# Tuning a minibinder against a pentapeptide repeat protein

The target is a pentapeptide repeats family protein from Collimonas arenae, or possibly one domain of it.

Target sequence: MENVNLENTDFCAANLGNIFFQSGNFEESSFSGAYLKETIFEGTLLIGTSFTNADLSNATFYLVYALGAKFVDARMENAKFMGGSFEDSDFSFANLRGSTFSADNMGGEVILCGADFSNANLEGVIFEGAIYDSDTIFPSDFSHEGHHGLTKRAP

The site lies near its N terminus, across loops and a short strand. An 84-residue minibinder meets it with its first strand and second helix.

Starting binder: MSKDDDKISRFSFFNKKGNKVVMTVTKKGDDFDLDLEVLSGNVPKDLLEDILDKFKEKVKDVKSFEEAVKIGVLLLGELSEKLQ

Backbone model:
């Protein structure tokens, strides 16, 4: 009864800062342009969810399943990504300055396989347990080979 | 029939000033209800009552639980904004 289904729900431009979303299904929902500063998504399903142009500064994504989520042009300064999966997600043009991609409390690494960081700002980003593959796209000014905290998954 | 339709959803707000509020949206039959529980901090009672009154008005013509929960989430966002 507590697994809320908010699939295909429109939260565009909503003021949702400092909210703790624990569990719940936001598959194919939109937070485009939403104010989500300091908001926490814990254990949520974010499959195909759009955060395009959202303000996610200092937000936390803990153990989320975000297959194909869209963070295009999102402001994500100092955001935290801890465990979970962002496989095939789109971070193109996102401002990820100072953010952290790290393992969860049980050592589960963040899955970034197929994620697109084209033109993202990765200045000051810290990786402490993330996995990428040959389909992951990094900005041309970011050196990912041998980078601390980033592990390439074998093909 | 009403037992199968009864639903509950919980979300929480917290901020760095120490306010923690749990919002609960329930469906019993055709009625929707919003509850706001303050776990910590100082949240003005008038503000809570205003949010609850707004929920009641906004769900008058709502038929689905998902739509009622969306309204609750947006009102939780309003509460968060006013407590910053």
């Amino acid at each position: 009864m507590e697994n809320v289904n908010l699939e295909n729900t429109d939260f565009c431009a909503a003021n949702l800062g400092n909210i703790f979303f624990q569990s719940g299904n936001f598959e194919e929902s939109s937070f485009s342009g939403a104010y989500l500063k300091e908001t926490i998504f814990e254990g949520t399903l974010l499959i195909g969810t759009s955060f395009t142009n959202a303000d996610l500064s200092n937000a936390t994504f803990y153990l989320v399943y975000a297959l194909g989520a869209k963070f295009v042009d999102a402001r994500m300064e100092n955001a935290k990504f801890m465990g979970g999966s962002f496989e095939d997600s789109d971070f193109s043009f996102a401002n990820l300055r100072g953010s952290t991609f790290s393992a969860d409390n049980m050592g589960g690494e963040v899955i970034l396989c197929g994620a697109d960081f084209s033109n993202a700002n990765l200045e000051g980003v810290i990786f402490e347990g993330a996995i990428y593959d040959s389909d992951t796209i990094f900005p041309s000014d970011f050196s990912h080979e041998g980078h601390h905290g980033l592990t390439k998954r074998a093909p | 029939m009403s037992k199968d339709d009864d639903k509950i959803s919980r979300f929480s707000f917290f901020n760095k000033k120490g306010n923690k509020v749990v919002m609960t949206v329930t469906k019993k039959g055709d009625d929707f209800d919003l509850d706001l529980e303050v776990l910590s901090g100082n949240v003005p009672k008038d503000l809570l009552e205003d949010i609850l009154d707004k929920f009641k008005e906004k769900v008058k013509d709502v038929k689905s639980f998902e739509e009622a929960v969306k309204i609750g989430v947006l009102l939780l966002g309003e509460l968060s904004e006013k407590l910053q």

The binder's strand makes backbone hydrogen bonds to target Asn18 and Phe20, while its helix covers target Leu6, Phe11, Leu16, Ile19 and Phe21. All structures and effects on binding here come from computational prediction, not measurement. Each trial is built on and compared with the reference, meaning the best design so far.

## Trial 1: L76N

L76N, in the second helix, greatly reduces predicted binding. Binder Leu76 rests against target Ile19, whereas the asparagine variant cannot be placed reliably on the target. A polar amide probably makes a poor partner for that hydrophobic side chain.

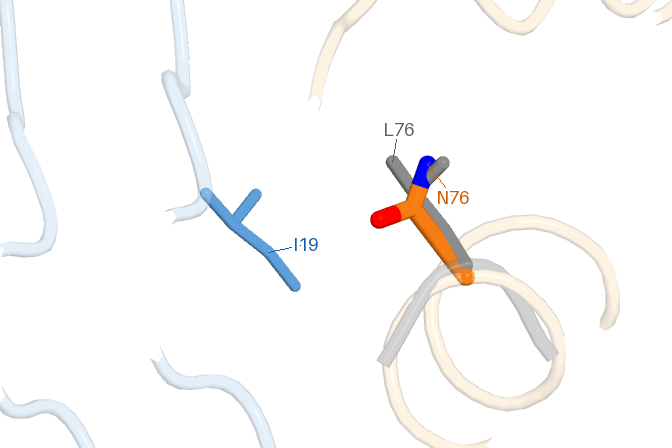
L76N beside target Ile19, with the old side chain gray, the new one orange and target residues blue. Throughout, dashed lines are the polar contacts of just the one model drawn; some don't hold up in repeat predictions, and the text doesn't count them.

## Trial 2: D6Y

With the loop substitution D6Y, predicted binding is essentially unchanged. Neither aspartate nor tyrosine keeps a consistent contact with the target, and the starting design remains the reference.

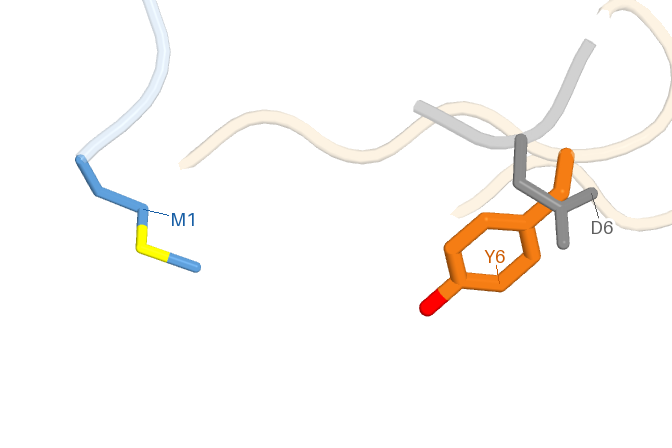
D6Y shown with target Met1.

## Trial 3: F14W and E78I

Combining F14W in the strand with E78I in the helix sharply reduces predicted binding. Binder Phe14 hydrogen-bonds backbone to backbone with target Asn18 and lies against Phe20 and Ile40, while binder Glu78 only grazes target Asn15. The variant has no dependable docking arrangement. The larger indole may disturb strand pairing, but either substitution could be responsible.

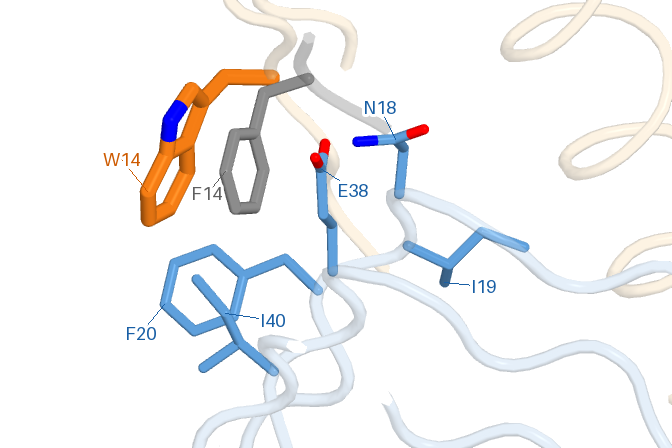
F14W with target Asn18, Phe20 and Ile40.

## Trial 4: E66K

The helix substitution E66K greatly improves predicted binding. Glutamate only skims target Asn5 and Leu6, but lysine lies against Leu6 and hydrogen-bonds to the backbone of target Glu7. Its hydrocarbon stem and donor tip seem to suit this loop, and reversing the charge near an acidic residue may help. This becomes the reference.

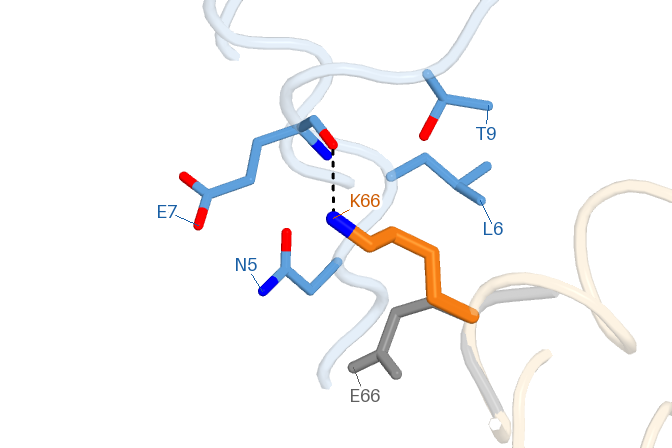
E66K with target Asn5, Leu6 and Glu7.

## Trial 5: L74Y and L76F

Predicted binding falls steeply with L74Y and L76F, both in the helix. Tyr74 settles against target Phe11 and Ala14, which leucine hardly reached, and Phe76 retains the contact with target Ile19. The contacts do not explain the loss, though the rings may be hard to accommodate.

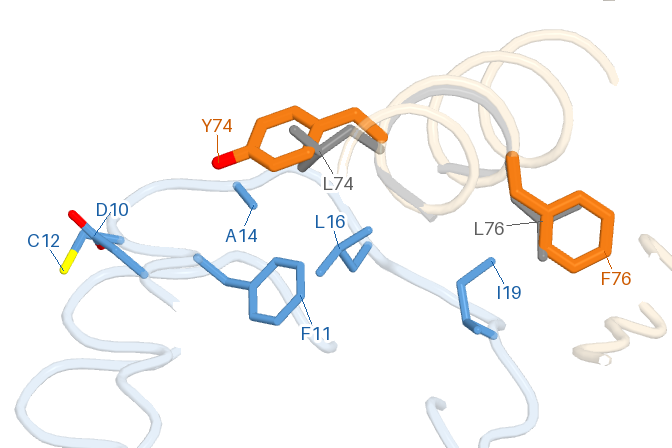
L74Y and L76F with target Phe11, Ala14, Leu16 and Ile19.

## Trial 6: S80N

S80N, late in the helix, reduces predicted binding. Asparagine preserves serine's hydrogen bond to the backbone of target Gly17, but binder Leu76 loses its packing against target Ile19. Making the same bond with a longer side chain may shift the helix.

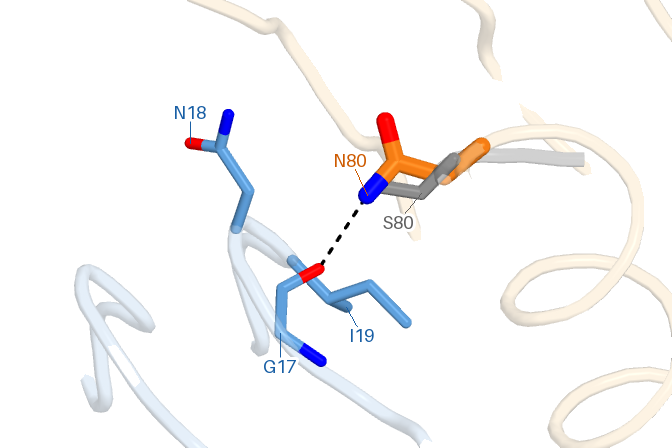
S80N with target Gly17, Asn18 and Ile19.

## Trial 7: F11L and K66F

Together, F11L in the strand and K66F in the helix strongly reduce predicted binding. Binder Leu11 keeps target Val4 and Phe21 but no longer reaches Leu6. Binder Phe66 spreads over target Asn5, Leu6, Glu7 and Thr9 without lysine's hydrogen bond. Either loss could matter, and a new contact between binder Arg10 and target Met1 does not compensate.

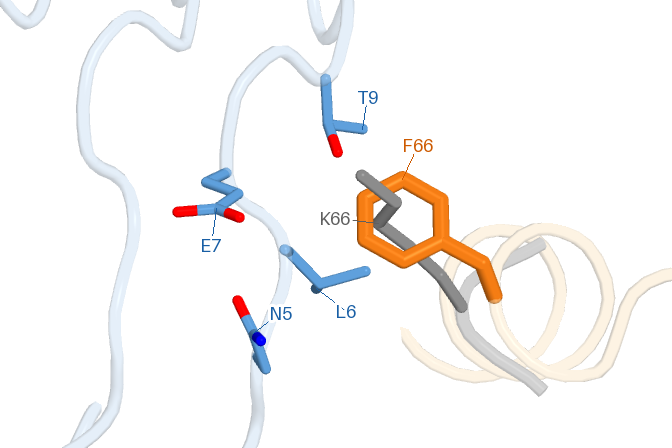
K66F with target Asn5, Leu6, Glu7 and Thr9.

## Trial 8: V73Q and E81N

The helix pair V73Q and E81N leaves predicted binding much reduced. In the reference, Val73 sits against target Phe11 and Phe21, and Glu81 hydrogen-bonds to target Asn15. The variant's placement is too uncertain to read contacts from. A polar glutamine in the aromatic patch is a plausible cause, though it is not tested alone.

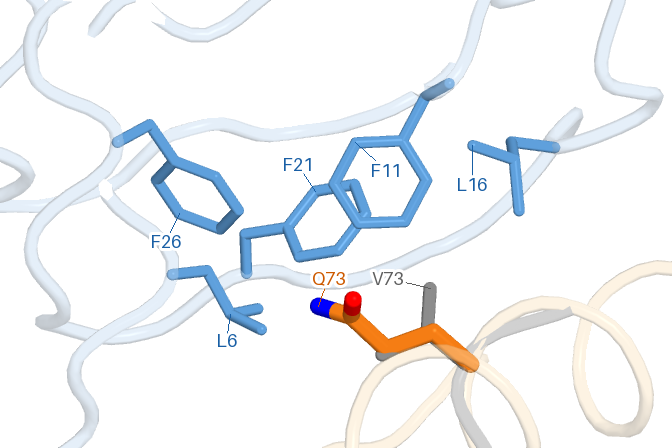
V73Q, overlaid on the earlier design's pose, with target Leu6, Phe11, Leu16 and Phe21.

## Trial 9: R10Q and E81R

Predicted binding is reduced when R10Q in the strand accompanies E81R in the helix. Binder position 10 is peripheral before and after. Arg81 still leans on target Asn15, but its hydrogen bond goes to the backbone instead of the side chain. That may be less favorable, although the two substitutions cannot be separated.

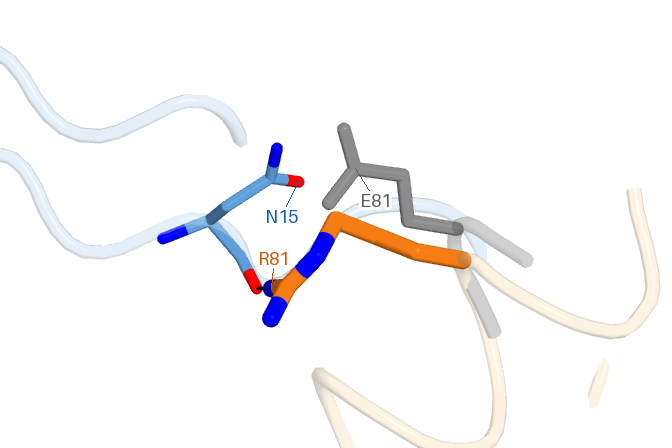
E81R beside target Asn15.

## Trial 10: K66W

K66W causes a large reduction in predicted binding. Tryptophan lies along target Glu2 through Asn5, giving up lysine's packing with Leu6 and its bond to the Glu7 backbone. Binder Lys7 also picks up target Glu2. Broader coverage apparently cannot replace lysine's particular fit.

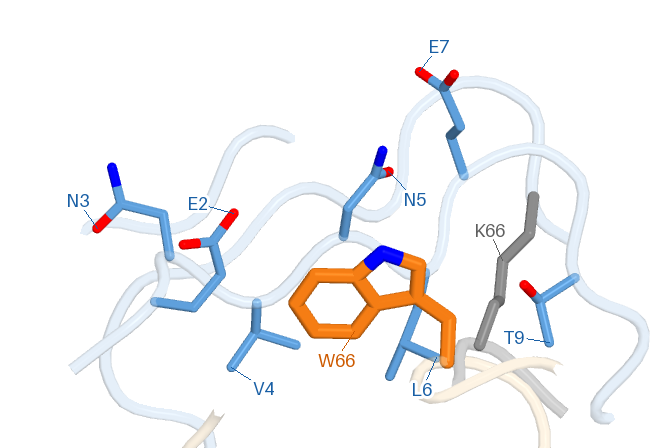
K66W with target Glu2 through Glu7.

## Trial 11: K66P

At the same helix position, K66P reduces predicted binding. Proline only brushes target Asn5 and Leu6 and has no donor for the Glu7 backbone, which again suggests that lysine's reach and hydrogen bond matter.

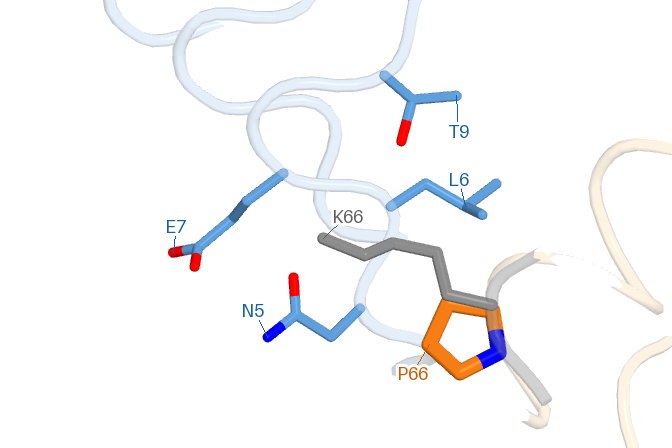
K66P with target Asn5, Leu6 and Glu7.

## Trial 12: I8L and F13R

The strand substitutions I8L and F13R lower predicted binding. Binder position 8 goes from no lasting contact to a faint one with target Asn3. Binder Phe13 rests on target Ile19, while arginine merely grazes Asn18 and Ile19. A charge beside Ile19 may be unwelcome, but I8L could contribute.

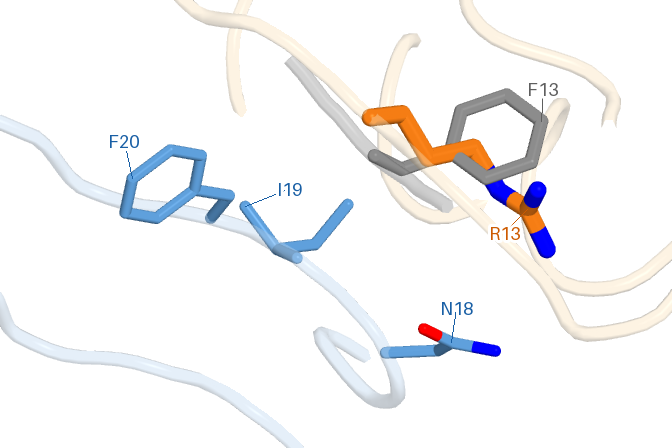
F13R with target Asn18, Ile19 and Phe20.

## Trial 13: K16A and G77Y

Pairing K16A in a loop with G77Y in the helix greatly reduces predicted binding. Alanine cannot form binder Lys16's salt bridge to target Glu38, and tyrosine adds bulk where Gly77 lightly meets target Asn15, Leu16 and Ile19. No reliable complex emerges, perhaps from crowding, the lost charge pair or both.

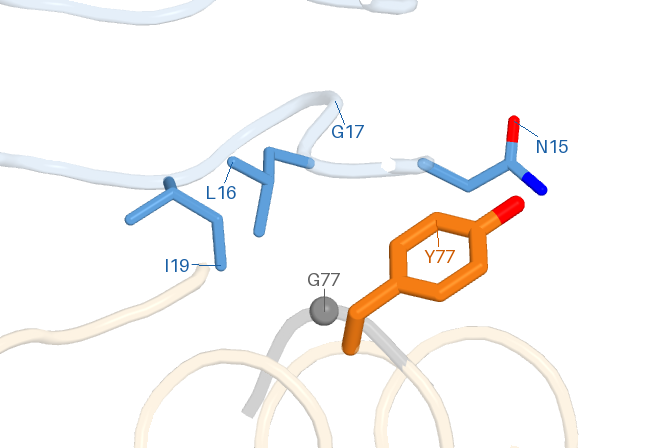
G77Y with target Asn15, Leu16, Gly17 and Ile19.

## Trial 14: F13L

Predicted binding improves with F13L in the strand. Leucine makes only glancing contact with target Asn18 and Ile19, less than phenylalanine's packing on Ile19, but binder Asn15 now rests against target Asn18. A smaller, still nonpolar side chain may let the strand's end settle. The reference now carries E66K and F13L.

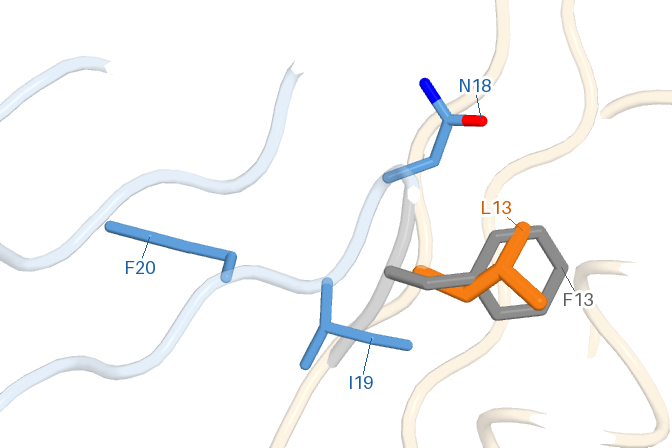
F13L with target Asn18, Ile19 and Phe20.

## Trial 15: G77A

G77A, in the helix, sharply reduces predicted binding. The added methyl presses on target Leu16, which glycine only skimmed, while binder Asn15, Lys16 and Val69 lose their packing with target Asn18, Glu38 and Val4, respectively. Even a small side chain here seems to wedge the partners apart, consistent with the tyrosine variant.

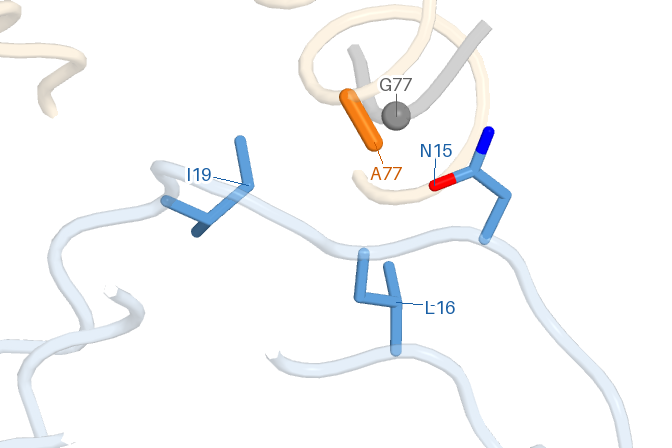
G77A with target Asn15, Leu16 and Ile19.

## Trial 16: S80A

Predicted binding drops with S80A. Without the hydroxyl, this helix position cannot hydrogen-bond to target Gly17 and scarcely meets it or Ile19. Binder Asn15 and Lys16 also lose packing, although binder Ile8 gains target Met1. Taken with S80N, this suggests a preference for a small donor.

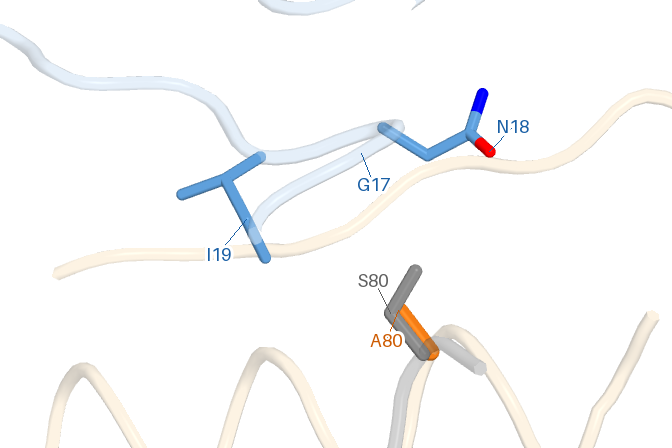
S80A with target Gly17, Asn18 and Ile19.

## Trial 17: V69L and V73I

V69L and V73I, a helical turn apart, together improve predicted binding. Leu69 retains target Val4 and Leu6, while Ile73 adds target Leu6 to Phe11 and Phe21. Binder Phe11, Lys66 and Glu81 gain packing too, though binder Arg10 loses its salt bridge to target Glu2. Slightly larger aliphatic groups probably fill the hydrophobic patch better. Both enter the reference, with their separate contributions unknown.

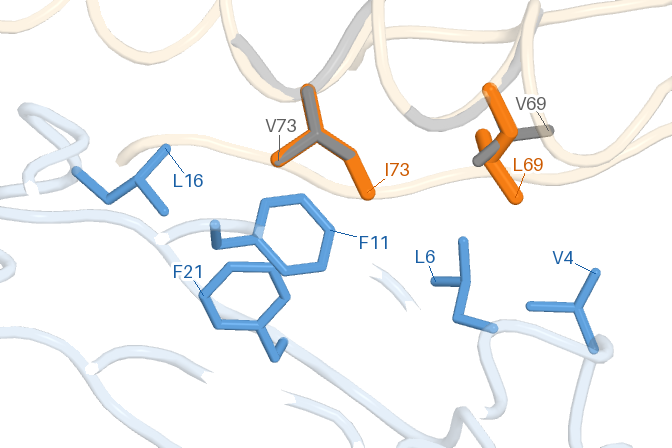
V69L and V73I with target Val4, Leu6, Phe11 and Phe21.

## Trial 18: F11E and L76G

With F11E in the strand and L76G in the helix, predicted binding is heavily reduced. Binder Glu11 keeps target Phe21 and bonds to the Gln22 backbone, but abandons Val4 and Leu6. Gly76 hardly reaches target Ile19, leucine's former partner. Binder residues 12 to 14 gain packing while its Asn15, Lys66 and Glu81 lose some. Stripping away hydrophobic surface is the likely cost.

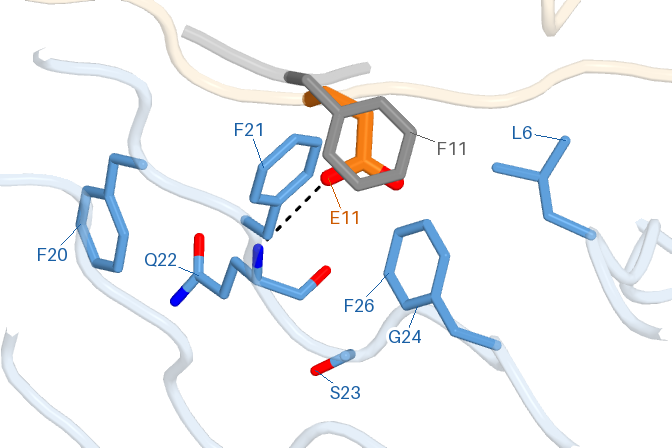
F11E with target Leu6, Phe21 and Gln22.

## Trial 19: F11R

F11R alone greatly reduces predicted binding. Arginine hydrogen-bonds to the backbone of target Gln22 but gives up the ring's packing with Val4, Leu6 and Phe21. Binder Phe65, Lys66 and Ile73 also lose contacts, suggesting that this strand phenylalanine helps seat the helix.

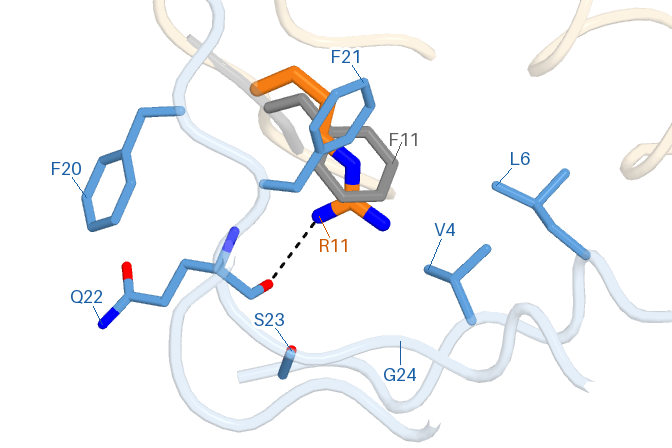
F11R with target Val4, Leu6, Phe21 and Gln22.

## What this target wants

The best design comes from trial 17 and carries F13L, E66K, V69L and V73I. Its interface is confidently modelled, and predicted binding is greatly improved over the start.

Final binder: MSKDDDKISRFSLFNKKGNKVVMTVTKKGDDFDLDLEVLSGNVPKDLLEDILDKFKEKVKDVKSFKEALKIGILLLGELSEKLQ

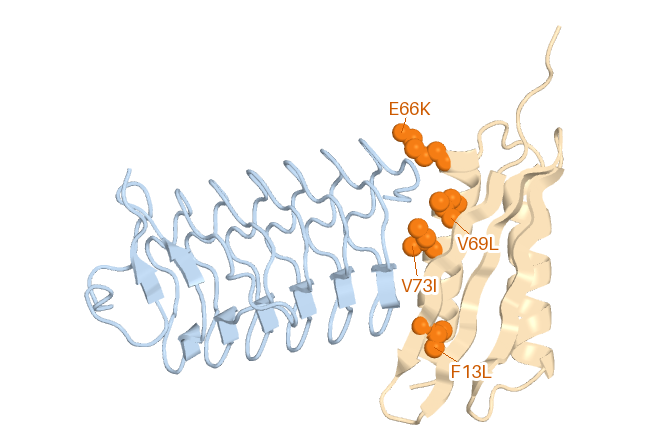
The final complex, with the target pale blue, the binder pale orange and side chains that differ from the start as orange spheres.

The predictions favor a binder strand paired to the target through Ser12 and Phe14, beside a closely fitted hydrophobic core. On the binder, that means phenylalanine at 11 and the Leu69 and Ile73 pair over target Val4, Leu6, Phe11 and Phe21, with leucines at 13 and 76 near target Ile19. Binder position 77 does best as glycine.

Around that core, they favor donors that reach the target's backbone: lysine at 66 for Glu7 and serine at 80 for Gly17. Binder Lys70 bonds similarly to target Asp10 but is untested, while Lys16 and Glu81 look worth keeping on the evidence of paired substitutions only. The modelled results argue against polar or charged groups in the core, aromatics or proline at 66, and any added bulk at 77, even when the substitution creates a new contact.